User: A loop tyrosine stands out in the mostly helical site on this target, a SiaC family regulatory phosphoprotein domain-containing protein from Bacteroidota. The binder is an antibody Fv.

Target: MELISLESTKKTPNVLLDPSGKIRIGGRSIPEDASKFYDNILNWVLDYCHTPSDSTIVDIELEYFNSGSAKFVMQILRELSELLTEGKDLKVNWYYEEGDDDILERGEYYSSILDLEINFIETD

Starting binder: VH: EVQLVQSGAEVKKPGSSVKVSCKASGGTFSNYIISWVRQAPGQGLEWMGVIILLRGKANYAQKFQGRVTITADESTSTAYMELSSLRSEDTAVYYCARQPILGLTTDDIPYWGQGTLVTVSS VL: NFMLTQPHSVSESPGKTVTISCTRSSGSIDSDPLQWYQQRPGSAPTTVIYDGSNRPSGVPDRFSGSIDSSSNSASLTISGLKTEDEADYYCQSEDLRLGGMVFGGGTKLTVL

How do they meet?

Expert: All structures and binding effects here come from computation, not measurement. Numbering runs sequentially along each chain; H: and L: mark the binder's heavy and light chains, and target residues have no prefix.

That tyrosine, Tyr64, lies against CDR-L1, while CDR-L3 meets Glu105, Arg106 and Tyr109. The heavy chain covers Met74, Arg78, Ser112 and Ile113. Each mutant is compared with the template, the best design so far.

User: How do you rate H:L104W together with L:D30W?

Expert: Beneficial, the predictions say, and this mutant becomes the template. In CDR-H3, H:Trp104 rests against Met74 and Arg78, as the leucine does. In CDR-L1, L:Trp30 keeps Asn66 and the backbone bond to Ser67, but trades Tyr64 for Ile30 and Glu32. Neither mutation can take the credit from this comparison alone.

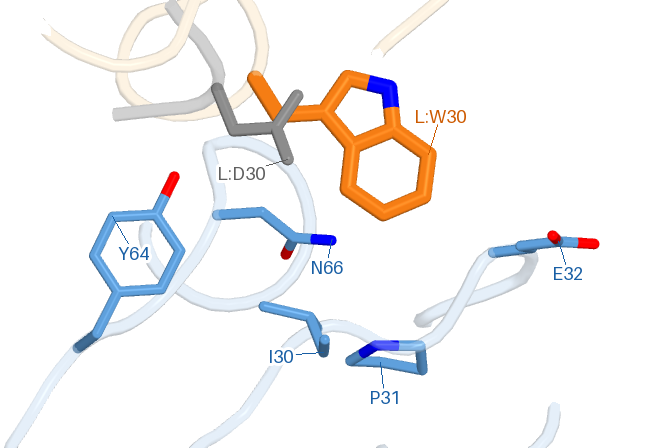
L:D30W near Ile30, Glu32, Tyr64 and Asn66, with the old side chain gray, the new one orange and target residues blue. Each close-up shows one of several predicted models, with close polar atoms joined by dashes; only those that persist from model to model count as bonds in the text.

User: After L:S28V and L:G99Y, does the binder bind more or less avidly?

Expert: Far less avidly, by prediction, and no reliable bound arrangement emerges. Valine lacks the hydroxyl with which L:Ser28 can hydrogen-bond to Tyr64. In CDR-L3, L:Gly99 only grazes Tyr109, and a ring may not fit there. Either mutation could be responsible, and both are dropped.

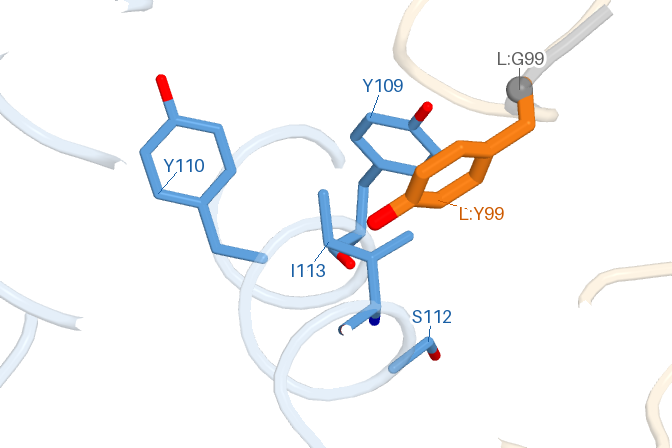
L:G99Y laid onto the template's pose, near Tyr109, Tyr110, Ser112 and Ile113.

User: With H:W104L, is the complex more or less stable?

Expert: Less stable in the model, so tryptophan stays. Leucine still reaches Met74 and Arg78, but H:Ile52 loses Tyr109 and Ser112, and H:Leu54 loses Leu114. The broader indole may cover the long methionine and arginine side chains better and help seat CDR-H2.

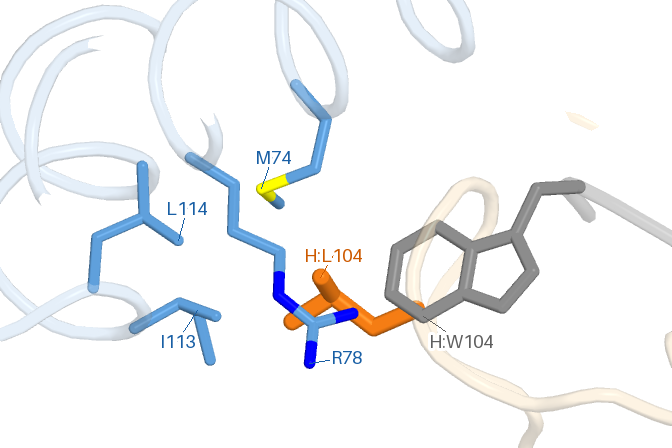
H:W104L near Met74, Arg78 and Leu114, with the template laid onto the mutant's pose.

User: How would you characterise the impact of H:R55I on the bound state?

Expert: It is predicted to be greatly destabilised, so arginine stays. In the template, H:Arg55 of CDR-H2 hydrogen-bonds to Ser111, leans on Ser112 and forms a salt bridge with Asp115. Isoleucine's side chain offers neither charge nor hydrogen bonds, which may be why the mutant cannot be placed with confidence.

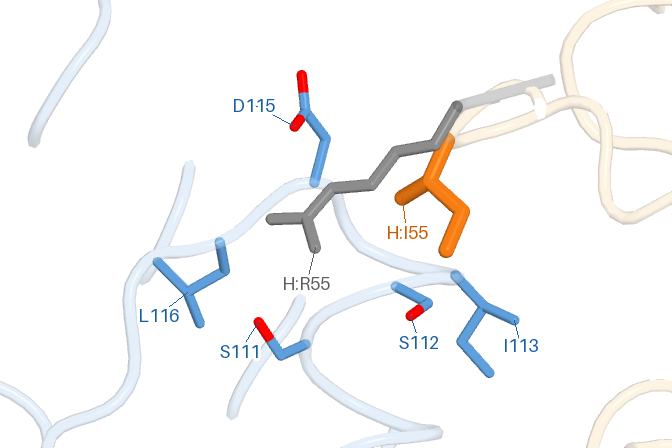
H:R55I laid onto the template's pose, near Ser111, Ser112 and Asp115.

User: Gain, loss or no change from H:R55P?

Expert: A large computed loss, and it is not kept. Proline merely brushes Ser112, the bonds to Ser111 and Asp115 vanish, and H:Ile52 and H:Leu54 lose packing too. New contacts from H:Trp104 to Arg78 and Ile113 apparently cannot compensate.

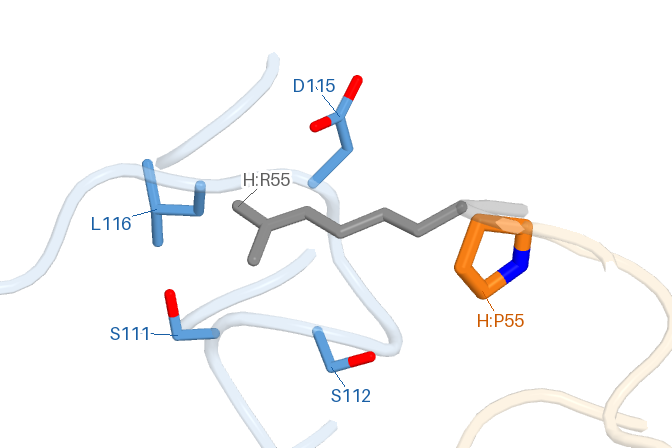
H:R55P beside Ser111, Ser112 and Asp115.

User: How do you rate L:G99D?

Expert: Very harmful to predicted binding, so glycine stays. Its light touch on Tyr109 gives way to a complex with no dependable geometry. This position may need glycine's small size or backbone freedom, which would also fit the double mutant containing L:G99Y.

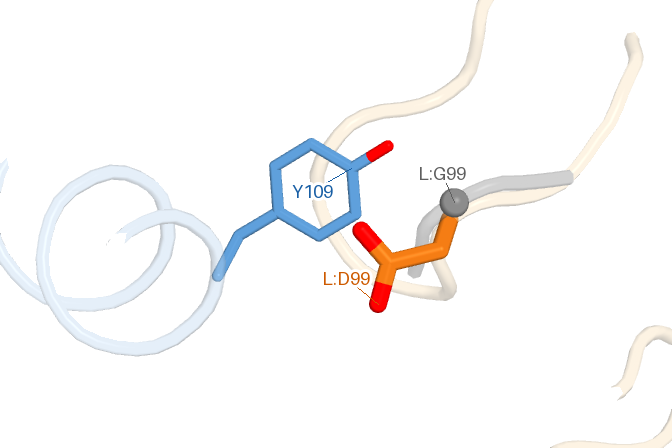
L:G99D laid onto the template's pose, beside Tyr109.

User: After H:N31K, is binding more or less avid?

Expert: Apparently neither; modelled binding looks about the same, and the template stands. Neither asparagine nor lysine makes a lasting target contact from this CDR-H1 position, so the added charge probably has little to act on.

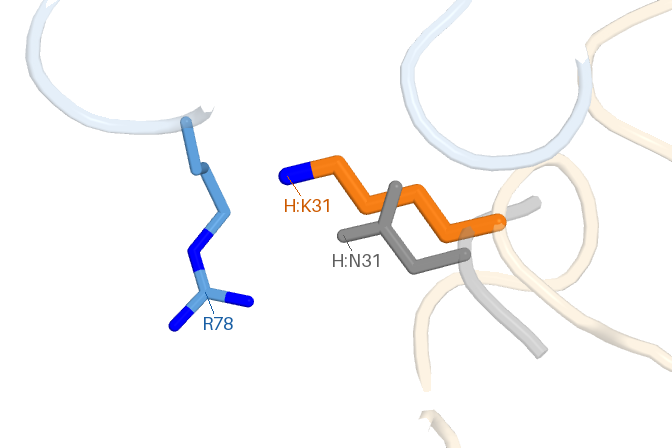
H:N31K with the target's Arg78.

User: Would H:L102D make the complex more or less stable?

Expert: Much less stable, as computed, so leucine stays. H:Leu102 in CDR-H3 only skims Lys71 and Met74, yet the aspartate mutant finds no convincing fit. Such faint contacts do not explain so large an effect, though partly burying a carboxylate could be costly.

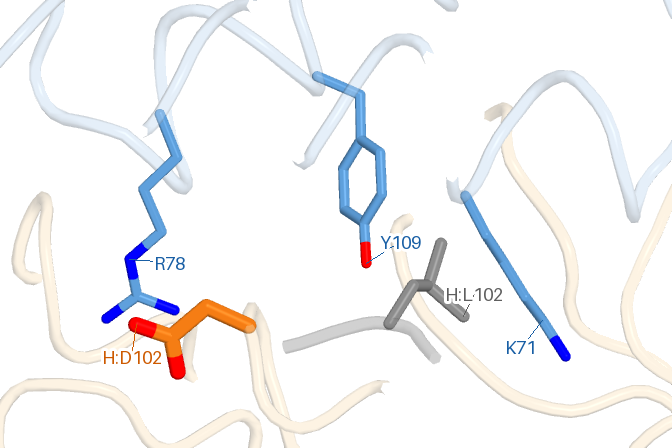
H:L102D laid onto the template's pose, near Lys71, Arg78 and Tyr109.

User: What does H:R55F do to the bound state?

Expert: It strongly destabilises the modelled complex and is set aside. The binder's placement becomes uncertain. Phenylalanine is large and flat but cannot reproduce arginine's bonds to Ser111 and Asp115, suggesting that bulk is not enough.

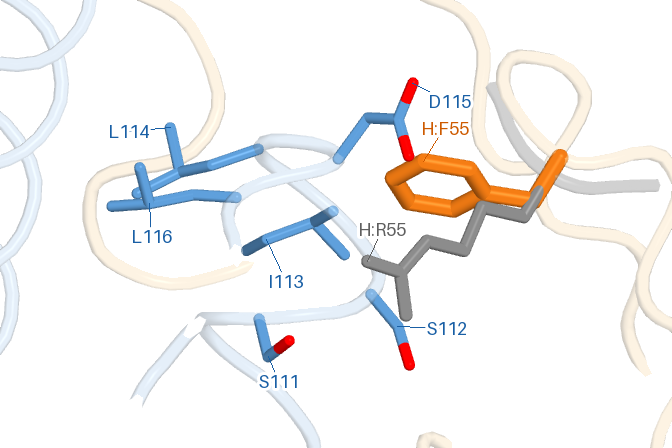
H:R55F laid onto the template's pose, along Ser111 to Leu116.

User: Gain, loss or no change from H:R55Y?

Expert: A large predicted loss, leaving the template as it is. Again no trustworthy pose appears. Tyrosine's hydroxyl could in principle bond to Ser111, but it sits on a rigid ring and brings no positive charge for Asp115.

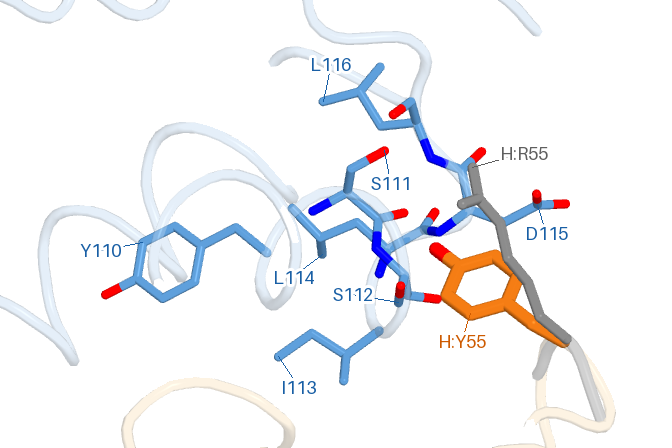
H:R55Y laid onto the template's pose, along Tyr110 to Leu116.

User: How do you rate L:W30D?

Expert: Beneficial, according to the predictions, and this is the new template. The restored aspartate gives up tryptophan's packing against Ile30, Glu32 and Asn66, while the backbone bonds to Ser67 persist. The main chain seems to do the useful work, and a small polar side chain may suit this spot better. Only H:L104W now separates the template from the start, so it accounts for the improvement so far.

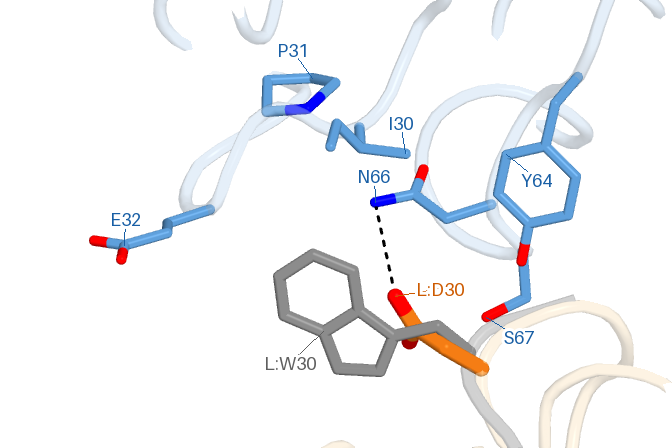
L:W30D near Ile30, Glu32, Tyr64, Asn66 and Ser67.

User: After H:R55E, does the binder hold on more or less avidly?

Expert: Far less avidly, it seems from the model, so arginine remains. Glutamate touches and hydrogen-bonds to Ser112, but the bond to Ser111 goes, and a negative charge now faces Asp115 in place of the salt bridge. Repulsion is a likely cause. H:Leu102 also slips off Met74 and Tyr110.

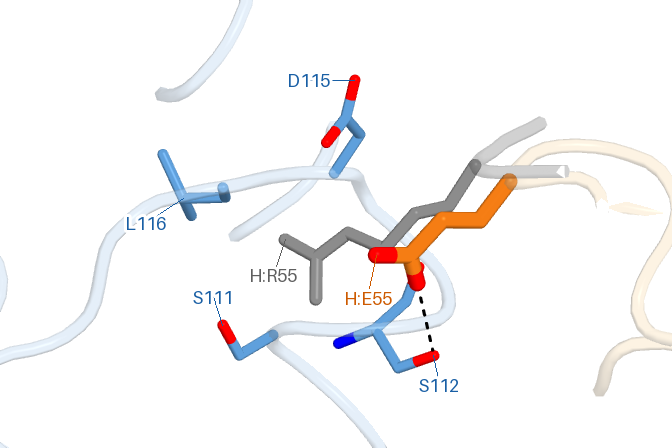
H:R55E beside Ser111, Ser112 and Asp115.

User: If H:R55Y goes into this template, is the complex more or less stable?

Expert: Far less stable is the prediction, and it is not kept. Arginine's links to the Ser111 backbone and Asp115 are removed, and no clear binding mode remains. Tyrosine thus fares poorly with either L:Trp30 or L:Asp30.

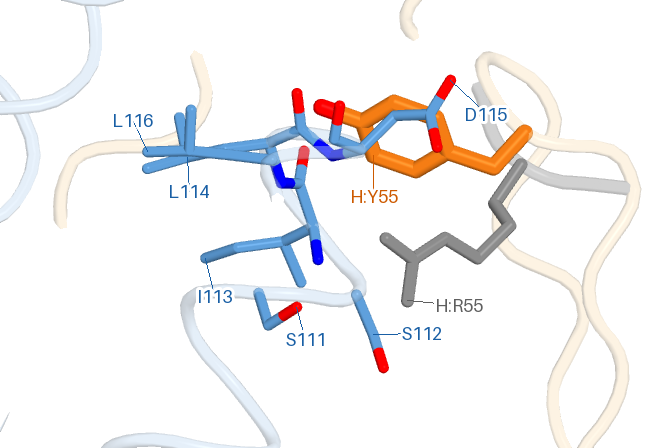
H:R55Y laid onto the template's pose, along Ser111 to Leu116.

User: How does L:D95K affect the bound state?

Expert: Its computed stability is essentially unaltered, so the template stands. Neither residue steadily touches the target from this CDR-L3 position. CDR-H3 gains some contacts and CDR-H2 loses some, perhaps cancelling out.

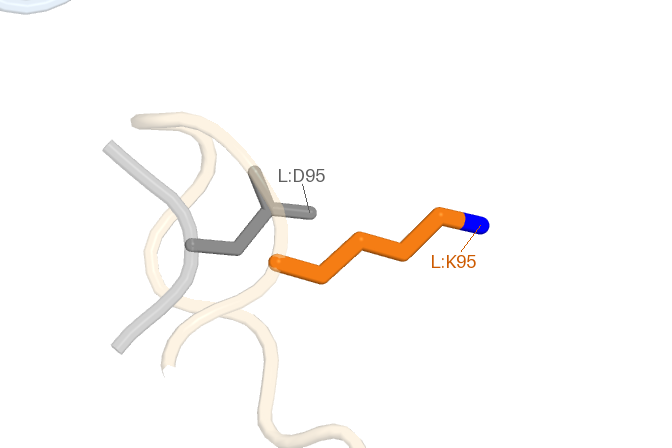
L:D95K, with no target residue close enough to draw.

User: Gain, loss or no change from L:D32Y?

Expert: A predicted gain, and it is carried forward. L:Asp32 in CDR-L1 forms a salt bridge with Arg106, whereas tyrosine lies against both Arg106 and Asp102 and hydrogen-bonds to the latter. A neutral, polar ring may suit this pair of opposite charges better than another acid does. Meanwhile H:Arg55 gains bonds to the backbone of Ser112, Ile113 and Leu114, though H:Ile52 and H:Leu54 lose some packing.

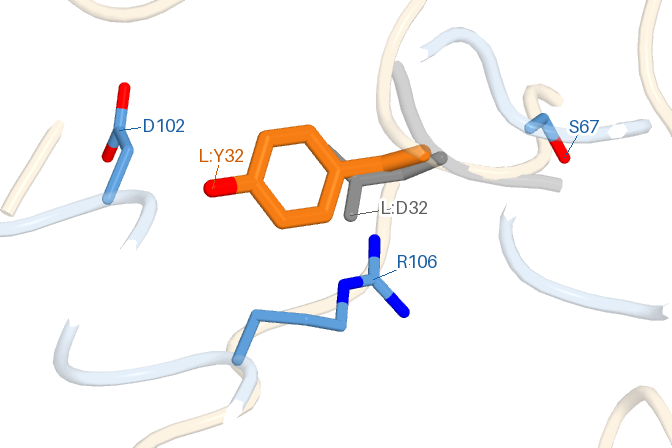
L:D32Y near Ser67, Asp102 and Arg106.

User: Which design is best overall?

Expert: The one carrying H:L104W and L:D32Y. Its predicted binding is far better than the start's, and its interface is modelled with confidence.

Final binder: VH: EVQLVQSGAEVKKPGSSVKVSCKASGGTFSNYIISWVRQAPGQGLEWMGVIILLRGKANYAQKFQGRVTITADESTSTAYMELSSLRSEDTAVYYCARQPILGWTTDDIPYWGQGTLVTVSS VL: NFMLTQPHSVSESPGKTVTISCTRSSGSIDSYPLQWYQQRPGSAPTTVIYDGSNRPSGVPDRFSGSIDSSSNSASLTISGLKTEDEADYYCQSEDLRLGGMVFGGGTKLTVL

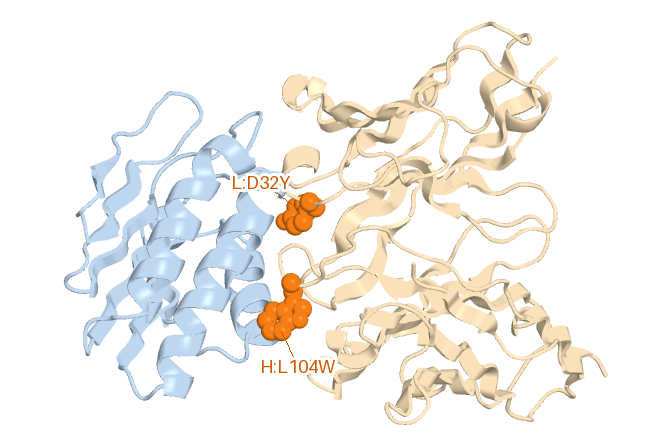
The whole final complex, with the target pale blue, the binder pale orange and side chains that differ from the start as orange spheres.

User: What does this target want from a binder?

Expert: The predictions favor aromatic rings beside the site's arginines: H:Trp104 against Arg78 and Leu114, and L:Tyr32 against Arg106 and Asp102. They strongly favor H:Arg55, a long, positive hydrogen-bond donor, where the helix ends near Asp115. They also prefer aspartate to tryptophan at L:30, whose backbone bonds to Ser67.

Around these, L:Ser28 bonds to Tyr64, H:Asp108 pairs with Lys71, H:Ile101 covers Ile113 and L:Leu96 meets Tyr109, though no mutant tests these individually. Lysine at H:31 or L:95, without steady contact, makes little difference.

The predictions argue against hydrophobic, aromatic, proline or acidic replacements for H:Arg55, against aspartate in place of H:Leu102, and against aspartate, and possibly any larger side chain, in place of L:Gly99.